The target is an Ada DNA repair metal-binding domain-containing protein from Bacillota.

Target sequence (residues cited without a prefix): MEREEKIKAVKNKDKRYDGQFFVAVKSTKIVCCPSCSSRTPLEKNIVFFDTLEEALINGYRPCKRCKPEMI

Starting antibody Fv (heavy chain H: and light chain L:, each numbered sequentially): VH: DVQLVESGGGLVQPGGSRKLSCSASGFTFSDYSMHWVRQAPEKGLEWVAYIIRSGKVAYYADTVKGRFTISRDDPKNTLFLQMTSLRSEDTAMYYCVRWKYNLHEPPELFWGQGTTLTVSS VL: DIVMTQATSSVPVTPGESVSISCRSSKSVQDDYGTSSLYWFLQRPGQSPQLLIYRASNRYSGVPDRFSGSGSGTAFTLTISRLEAEDVGVYYCMQGWETPYTFGAGTKLELK

Co-folded model of the target and the binder:
Amino acid sequence: MEREEKIKAVKNKDKRYDGQFFVAVKSTKIVCCPSCSSRTPLEKNIVFFDTLEEALINGYRPCKRCKPEMI
Amino acid sequence: DVQLVESGGGLVQPGGSRKLSCSASGFTFSDYSMHWVRQAPEKGLEWVAYIIRSGKVAYYADTVKGRFTISRDDPKNTLFLQMTSLRSEDTAMYYCVRWKYNLHEPPELFWGQGTTLTVSS
Amino acid sequence: DIVMTQATSSVPVTPGESVSISCRSSKSVQDDYGTSSLYWFLQRPGQSPQLLIYRASNRYSGVPDRFSGSGSGTAFTLTISRLEAEDVGVYYCMQGWETPYTFGAGTKLELK
Repeated sequence: MEREEKIKAVKNKDKRYDGQFFVAVKSTKIVCCPSCSSRTPLEKNIVFFDTLEEALINGYRPCKRCKPEMI
Repeated sequence: DVQLVESGGGLVQPGGSRKLSCSASGFTFSDYSMHWVRQAPEKGLEWVAYIIRSGKVAYYADTVKGRFTISRDDPKNTLFLQMTSLRSEDTAMYYCVRWKYNLHEPPELFWGQGTTLTVSS
Repeated sequence: DIVMTQATSSVPVTPGESVSISCRSSKSVQDDYGTSSLYWFLQRPGQSPQLLIYRASNRYSGVPDRFSGSGSGTAFTLTISRLEAEDVGVYYCMQGWETPYTFGAGTKLELK
């Protein structure tokens, strides 16, 4: 998926993409699933990862609300 | 039917080593993070370790960090817990747990039968 | 670590009565939307724990409606109405809000 498609999925909180890519927020260092019910971050703060382990290795911690490590 | 069957427990001396196994069936093992939870008579239930679906990142309780290693072999549908430098406080029933969290739907939370580890002189 | 406290370790019970079990957390387990990541398990003698309640008040599939959960934030209650003999065992609360996930020490229900 291209970045714009991923951003649309995040804005729509589309759970069809949960587990397919991960939404990391630079300002908070939190990684979420696309459907997370938290406020949508500014696009410039979003880093996408194809896998959760890439996000974790890069210093992001799992969101407590959506728990991407358990989806 | 989902099944989680632990094995490899038994009696071991303090300072010893042991590797626990959990054989999984009835679901696509590679789709799930997997957990070890232990239960001791004096200490109750304690989360021990967790490994993400890819197997590349694991988390440990402070009580076992540096001594225990969680791993998975997805082709064999098997979860492992390698334990070293065992102490009497590690004596417990060890459960393999499949925990799938869902933000908007019920969780999937299945416990295995458990295997008993006894660490005693 | 979030400490989960079940102040009562054992409660003698009689079939047909109602009983409540309390659980407190040392820190809020509630998200910004008011949902508390609080679970209740029953462990019957000789069995593995089984899930009864998730998100403080939701019954898991197959759990009888005599089991109900309430509370939020830091204080939680499991209530069993019209208790049956099969309901004896040890009840554990667990927080699933932040790692490490932690359990209460358990409350044992036993027949008088």

All structures here are computer models, and every effect on binding is predicted from them rather than measured.

What does H:p.His104Tyr + L:p.Gly96Leu do, when H:His104 in CDR-H3 grazes Ser35 and the backbone of L:Gly96 in CDR-L3 hydrogen-bonds to Lys67?

Prediction: This design binds better and becomes the parent sequence. H:Tyr104 lies against Lys15, Ser35 and Ser37 and hydrogen-bonds to the serines' backbones. L:Leu96 keeps its backbone bond while adding contact with Lys67 and Met70. Both probably fill unused space.

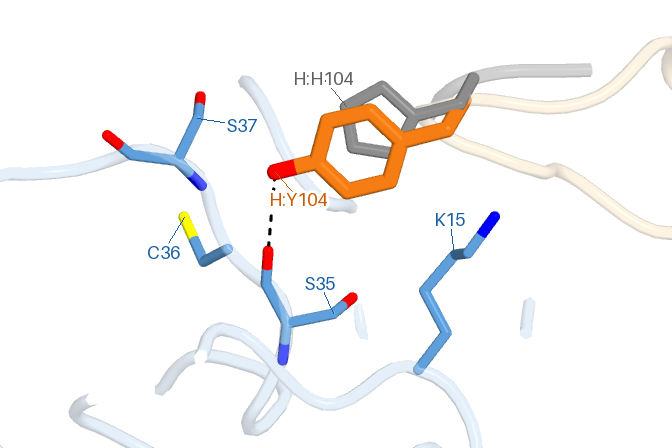
H:p.His104Tyr beside Lys15, Ser35 and Ser37, with the old side chain gray, the new one orange and the target blue. Each close-up shows one of several predicted models, with close polar atoms joined by dashes; the text goes by what most predictions agree on, which may be fewer bonds.

H:Lys56 pairs with Glu53, L:Tyr33 touches Arg65 and the Ser37–Arg39 loop, and L:Glu98 pairs with Lys64. What follows from H:p.Lys56Asn + L:p.Tyr33Glu + L:p.Glu98Asp?

Prediction: Binding is about the same, so the parent sequence stays. H:Asn56 hydrogen-bonds to Glu53, L:Asp98 preserves the salt bridge, and L:Glu33 touches only Arg65. Similar polar contacts may be standing in for the originals.

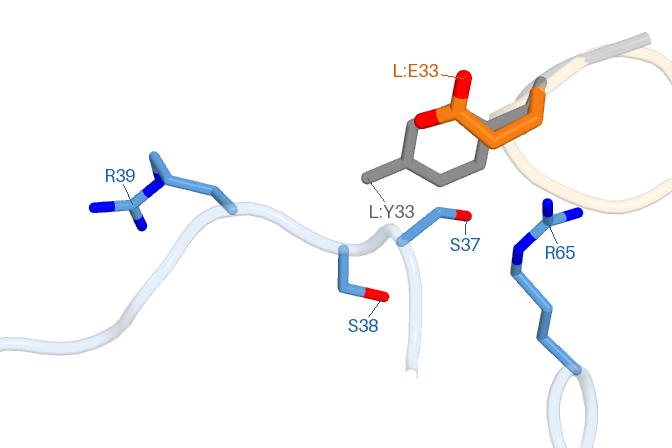
L:p.Tyr33Glu with Ser37, Ser38, Arg39 and Arg65.

How does H:p.Val57Tyr + H:p.Leu103Glu fare, given that H:Val57 in CDR-H2 rests on Glu53 and Leu56, and H:Leu103 on Cys36, Arg65 and Cys66?

Prediction: The pair is predicted to bind better and is carried forward. H:Glu103 forms a salt bridge with Arg65 and hydrogen-bonds to the side chain and backbone of Ser37, while H:Tyr57 leans on Leu56. A carboxylate plausibly suits this polar, positive site, though either mutation could contribute.

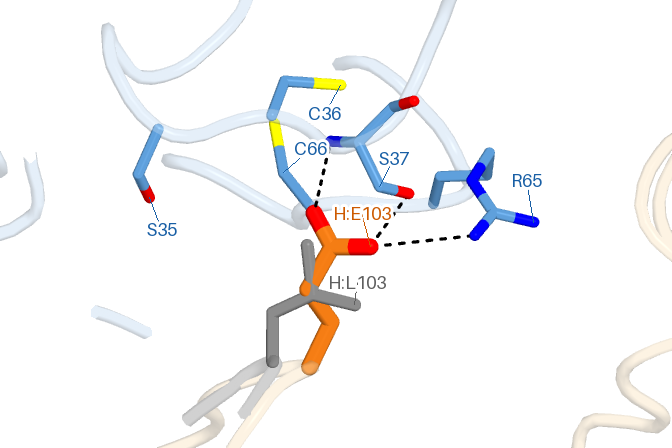
H:p.Leu103Glu with Cys36, Ser37, Arg65 and Cys66.

H:Ser33 brushes Glu69 and Met70, H:Tyr101 lies along Arg65–Lys67 and Met70 with hydrogen bonds to the target backbone, and L:Leu96 meets Lys67 and Met70. What about H:p.Ser33Asn + H:p.Tyr101Leu + L:p.Leu96Tyr?

Prediction: Far worse binding is expected, and the parent sequence stands. No reliable complex emerges, so the new contacts are unknown. Reshaping several residues around Met70 at once may spoil the fit.

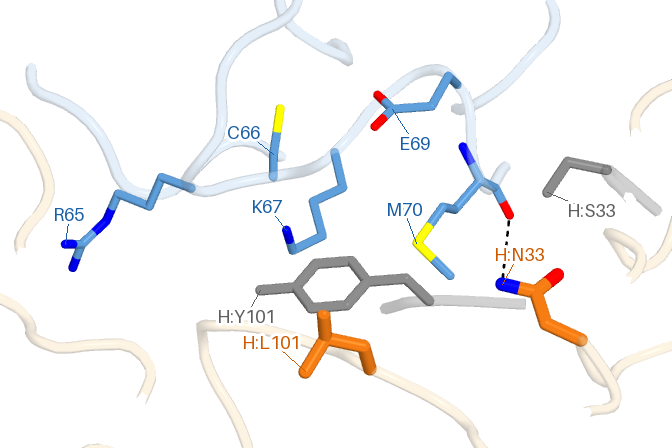
H:p.Tyr101Leu and H:p.Ser33Asn with Arg65, Cys66, Lys67, Glu69 and Met70.

What happens with H:p.Ser33Phe + H:p.Arg53Glu, which replaces that same CDR-H1 serine and an arginine hydrogen-bonded to the backbone of Ile71?

Prediction: This design binds far worse and is dropped. Its placement on the target is uncertain. The ring may be too large, or the new acid may be repelled by nearby Glu69.

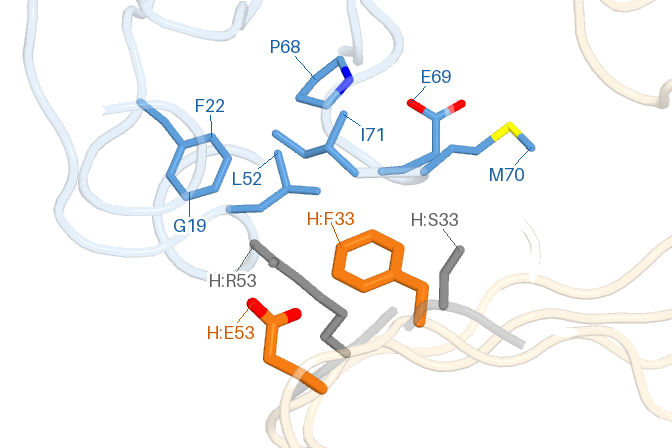
H:p.Ser33Phe and H:p.Arg53Glu with Gly19, Leu52, Glu69, Met70 and Ile71.

H:Trp99 sits against Met70, and L:Asp31 in CDR-L1 makes a salt bridge with Arg65. What is the effect of H:p.Trp99Met + L:p.Asp31Ser?

Prediction: The parent sequence stays, because this design binds worse. H:Met99 still reaches Met70, but L:Ser31 hardly meets Arg65. The missing charge pair is a likely cost, and the smaller hydrophobic side chain may add to it.

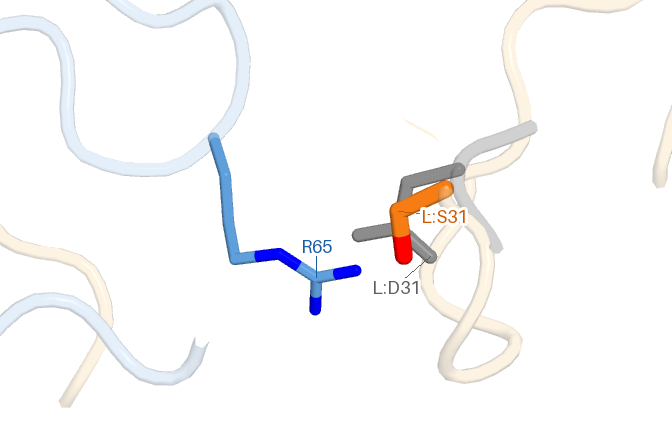
L:p.Asp31Ser with Arg65.

In the current parent sequence, L:Tyr33 touches Arg65 and hydrogen-bonds to the backbone of Arg39. What does L:p.Tyr33Glu do alone?

Prediction: Binding is essentially unchanged, and the tyrosine stays. L:Glu33 and neighboring L:Asp32 both form salt bridges with Arg65. These may merely offset the lost ring contacts, since the arginine already has acidic partners.

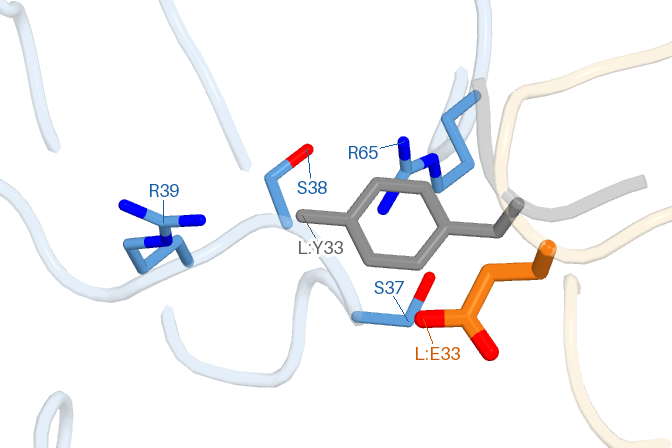
L:p.Tyr33Glu with Ser37, Ser38, Arg39 and Arg65.

H:Ile52 contacts Leu52 and Glu69, while L:Trp97 rests on Lys64 and bonds through its backbone to Lys67. How does H:p.Ile52Leu + L:p.Trp97Phe compare?

Prediction: It is predicted to bind worse and is not kept. H:Leu52 retains its partners and adds Glu53, but L:Phe97 keeps only Lys64. Elsewhere, H:His35 leaves Met70 and H:Glu105 loses its salt bridge with Lys15, suggesting that even conservative swaps can shift the interface.

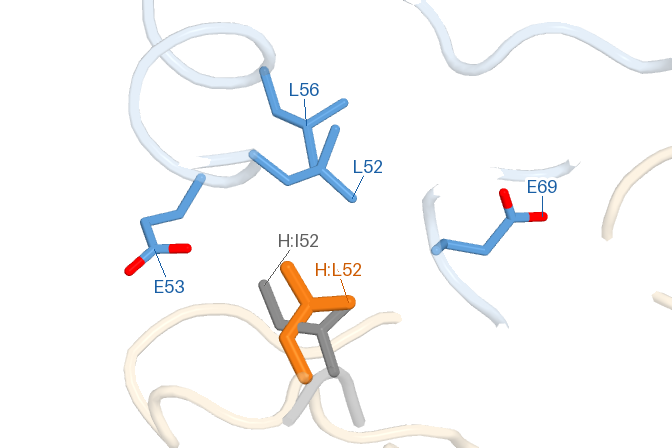
H:p.Ile52Leu with Leu52, Glu53, Leu56 and Glu69.

What comes of H:p.Asn102Ser, at a CDR-H3 position with no lasting target contact?

Prediction: Binding stays about level, and the parent sequence is retained. The serine also stays clear of the target, which probably explains why the swap matters so little.

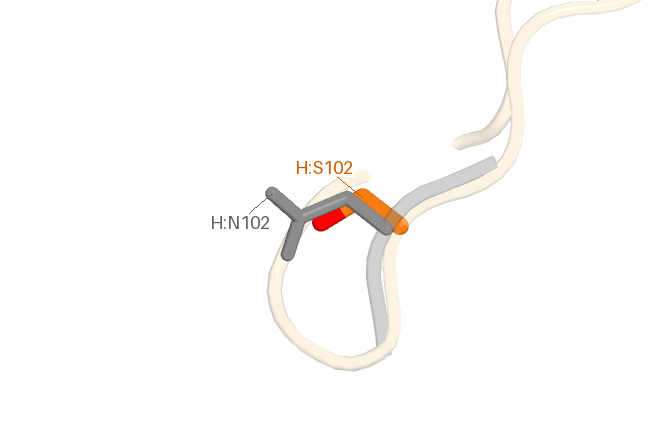
H:p.Asn102Ser, with no target residue near enough to draw.

H:Lys100 lies against the target's terminal Ile71. What does H:p.Lys100Phe bring?

Prediction: Worse binding is computed, so the lysine stays. The phenylalanine finds no consistent partner, and H:Tyr101 no longer lies against Arg65. A later design absorbs both losses, so the contacts do not fully explain this result.

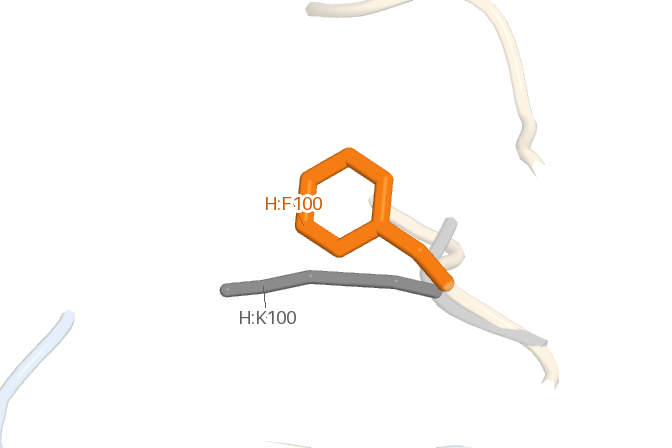
H:p.Lys100Phe, with the old binder overlaid on the new pose and no target residue near enough to draw.

H:Tyr57 touches Leu56, H:Glu103 engages Ser37, Arg65 and Cys66, and L:Leu96 contacts Lys67 and Met70. What results from H:p.Tyr57Val + H:p.Glu103Leu + L:p.Leu96Asp?

Prediction: This combination binds far worse and is discarded. The restored valine and leucine make nonpolar contacts much as before, without the glutamate's salt bridge and hydrogen bonds. L:Asp96 holds Lys67 but loses Met70. Undoing an earlier gain probably accounts for part of the drop, and a charge beside methionine may deepen it.

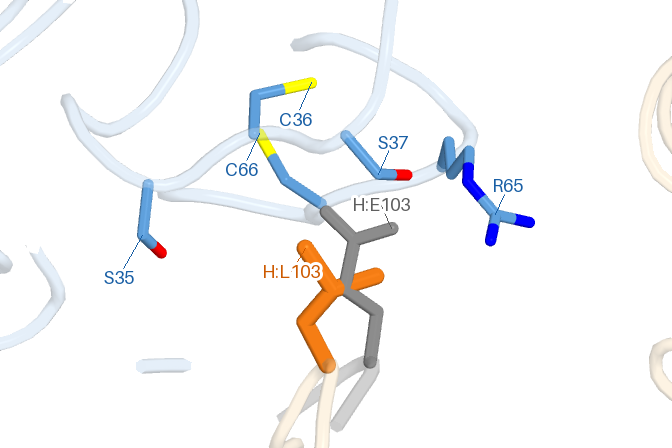
H:p.Glu103Leu with Cys36, Ser37, Arg65 and Cys66.

What about H:p.Tyr104Leu + L:p.Tyr33Leu, when H:Tyr104 engages Lys15, Ser35 and Ser37, and L:Tyr33 engages Arg39 and Arg65?

Prediction: The design binds worse, leaving the parent sequence in place. H:Leu104 falls out of contact, and L:Leu33 keeps only Arg65. Because L:Tyr33 could be replaced by glutamate without predicted harm, losing H:Tyr104 is the likelier cause.

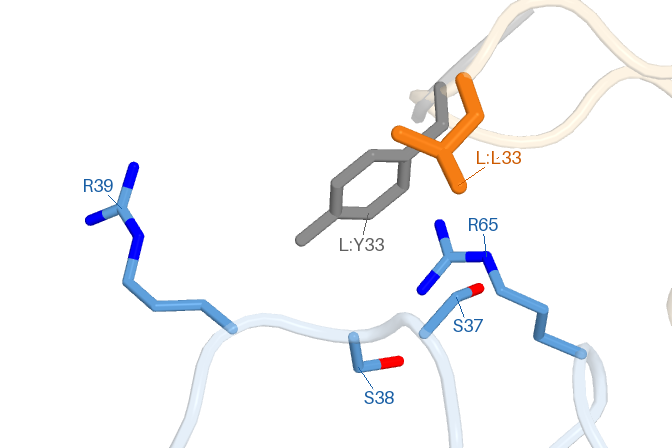
L:p.Tyr33Leu with Ser37, Ser38, Arg39 and Arg65.

H:Tyr57 rests on Leu56, and both H:Glu103 and L:Asp31 pair with Arg65. How does H:p.Tyr57Val + H:p.Glu103Ser + L:p.Asp31Tyr turn out?

Prediction: Binding is far worse, and nothing is carried forward. The modelling settles on no trustworthy arrangement. Removing both acidic partners of Arg65 is a plausible reason, though the valine may contribute.

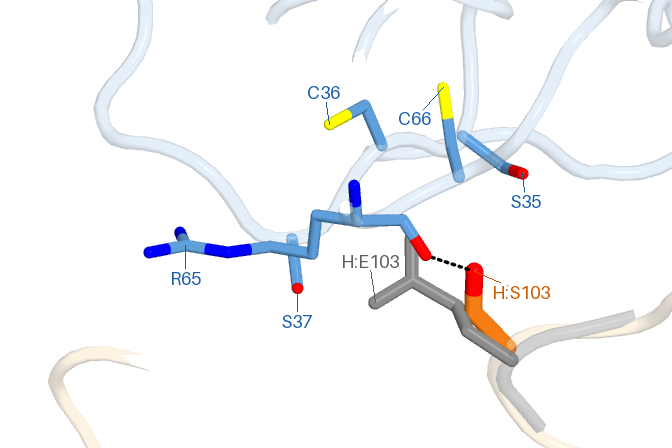
H:p.Glu103Ser with Cys36, Ser37, Arg65 and Cys66.

H:Tyr50 and H:Ile52 touch Glu69, the latter also Leu52, and L:Ser37 skims Lys67. What does H:p.Tyr50His + H:p.Ile52Asp + L:p.Ser37Asn change?

Prediction: This design is expected to bind worse and is set aside. H:His50 and H:Asp52 stay on Glu69, but the Leu52 contact disappears, as does the hydrogen bond from L:Tyr101 to Glu69. L:Asn37 has no steady partner. An acid seems poorly suited to a spot between a leucine and a glutamate.

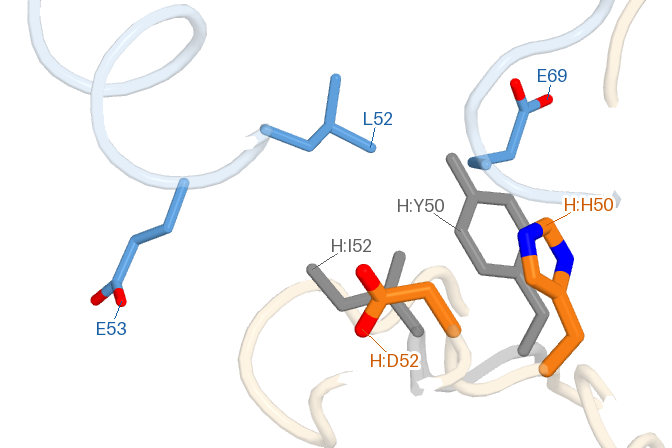
H:p.Ile52Asp and H:p.Tyr50His with Leu52, Glu53 and Glu69.

H:Ser54 hydrogen-bonds to Glu53, and H:Tyr104 spans Lys15, Ser35 and Ser37. What is the outcome of H:p.Ser54Ile + H:p.Tyr104Asp?

Prediction: The pair binds worse, so the parent sequence continues. H:Ile54 only grazes Glu53. H:Asp104 gains a salt bridge with Lys15 but loses the serines, and an exposed charge pair may be a poor substitute for the tyrosine's packing and hydrogen bonds.

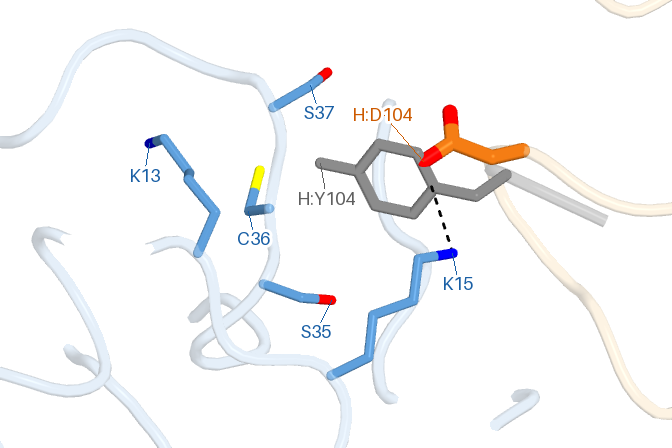
H:p.Tyr104Asp with Lys15, Ser35 and Ser37.

With H:Tyr50 against Glu69 and H:Glu103 bonded to Ser37 and Arg65, what does H:p.Tyr50Arg + H:p.Glu103Thr do?

Prediction: Far worse binding rules this design out. H:Arg50 forms a salt bridge with Glu69, but H:Thr103 makes only faint contact with Ser37, Arg65 and Cys66. Every design that removes this glutamate is predicted to bind far worse, which points to its importance, although it is never changed alone.

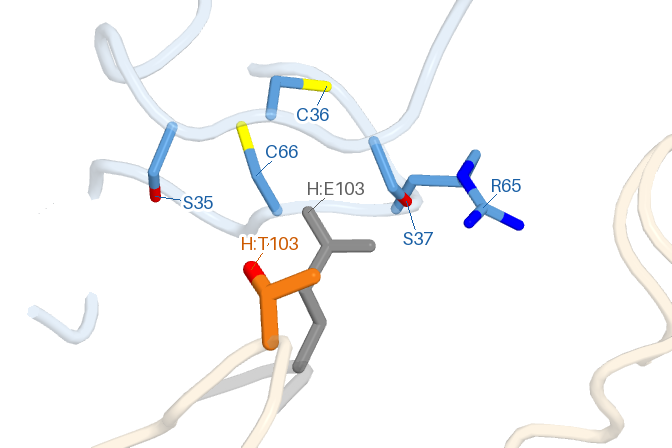
H:p.Glu103Thr with Ser37, Arg65 and Cys66.

H:Ser33 lightly touches Glu69 and Met70, H:Tyr50 rests on Glu69, and L:Thr99 has no regular partner. How does H:p.Ser33Ala + H:p.Tyr50Ile + L:p.Thr99Ile perform?

Prediction: This design binds better and becomes the parent sequence. Both isoleucines sit against Glu69, and H:Ala33 brushes Glu69, Met70 and Ile71. Compact nonpolar groups may fit well around Met70 and the carbon chain of Glu69, although no single mutation can be credited.

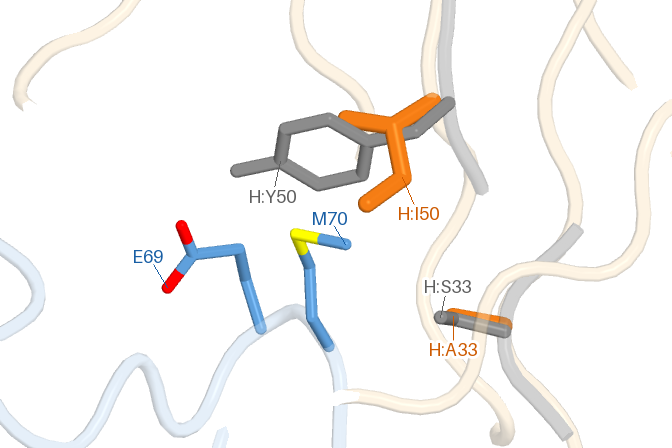
H:p.Ser33Ala and H:p.Tyr50Ile with Glu69 and Met70.

H:Lys56 in CDR-H2 lies against Glu53. What happens with H:p.Lys56Gln?

Prediction: The mutation is predicted to bind better and is kept. The backbones of H:Gln56 and H:Tyr57 hydrogen-bond to Glu53, H:Ser54 gives up its bond, and H:Ile52 reaches Leu56. The gain may come from the loop settling differently on the target's helix. Neutrality alone may not suffice, since asparagine here, alongside other mutations, brought no predicted gain.

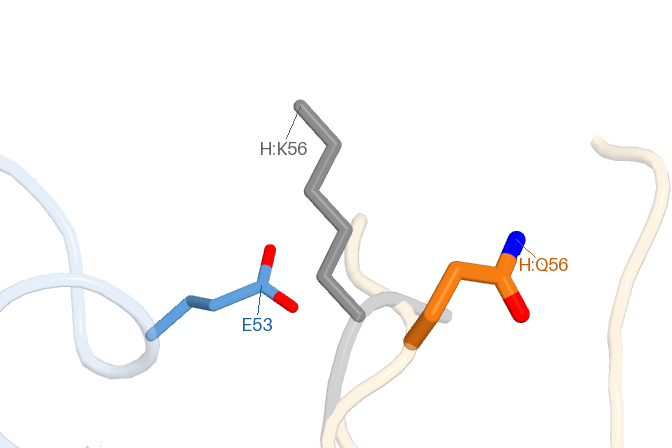
H:p.Lys56Gln with Glu53.

This design is the best overall, with a confidently modelled interface, and is predicted to bind far better than the starting antibody. It carries H:p.Ser33Ala + H:p.Tyr50Ile + H:p.Lys56Gln + H:p.Val57Tyr + H:p.Leu103Glu + H:p.His104Tyr + L:p.Gly96Leu + L:p.Thr99Ile.

Final sequence: VH: DVQLVESGGGLVQPGGSRKLSCSASGFTFSDYAMHWVRQAPEKGLEWVAIIIRSGQYAYYADTVKGRFTISRDDPKNTLFLQMTSLRSEDTAMYYCVRWKYNEYEPPELFWGQGTTLTVSS VL: DIVMTQATSSVPVTPGESVSISCRSSKSVQDDYGTSSLYWFLQRPGQSPQLLIYRASNRYSGVPDRFSGSGSGTAFTLTISRLEAEDVGVYYCMQLWEIPYTFGAGTKLELK

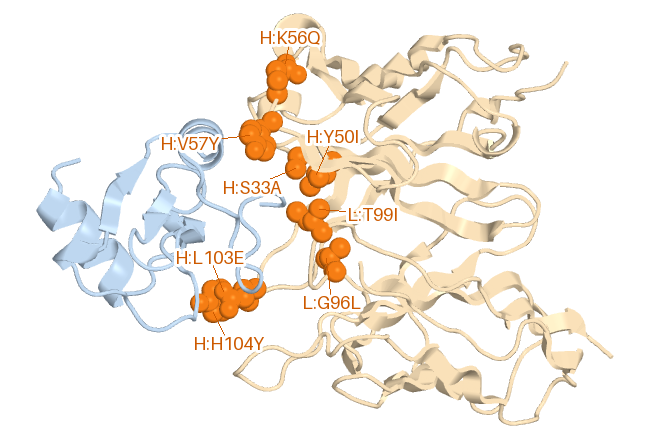
The whole final complex, with the target pale blue, the binder pale orange and side chains that differ from the start as orange spheres.

For this target, the predictions favor acids near Arg65, at H:103 and L:31, with H:Glu103 also reaching Ser37. They favor tyrosine at H:104 against Lys15 and the Ser35–Ser37 backbone, and keeping H:Tyr101 along the loop from Arg65 to Met70. Around Glu69 and Met70 they prefer nonpolar packing: a small residue at H:33, tryptophan at H:99, and aliphatic side chains at H:50, H:52, L:96 and L:99. On the helix bearing Glu53 and Leu56, they favor H:Gln56 and H:Tyr57, while H:102 and L:33 tolerate some change.

The predictions argue against stripping acids from around Arg65, enlarging H:33, placing phenylalanine at H:100, or putting aspartate at H:52 or L:96. They also discourage trading well-fitted contacts for a new salt bridge. Most of these preferences come from combined mutations, so they are firmer for each patch than for any single position.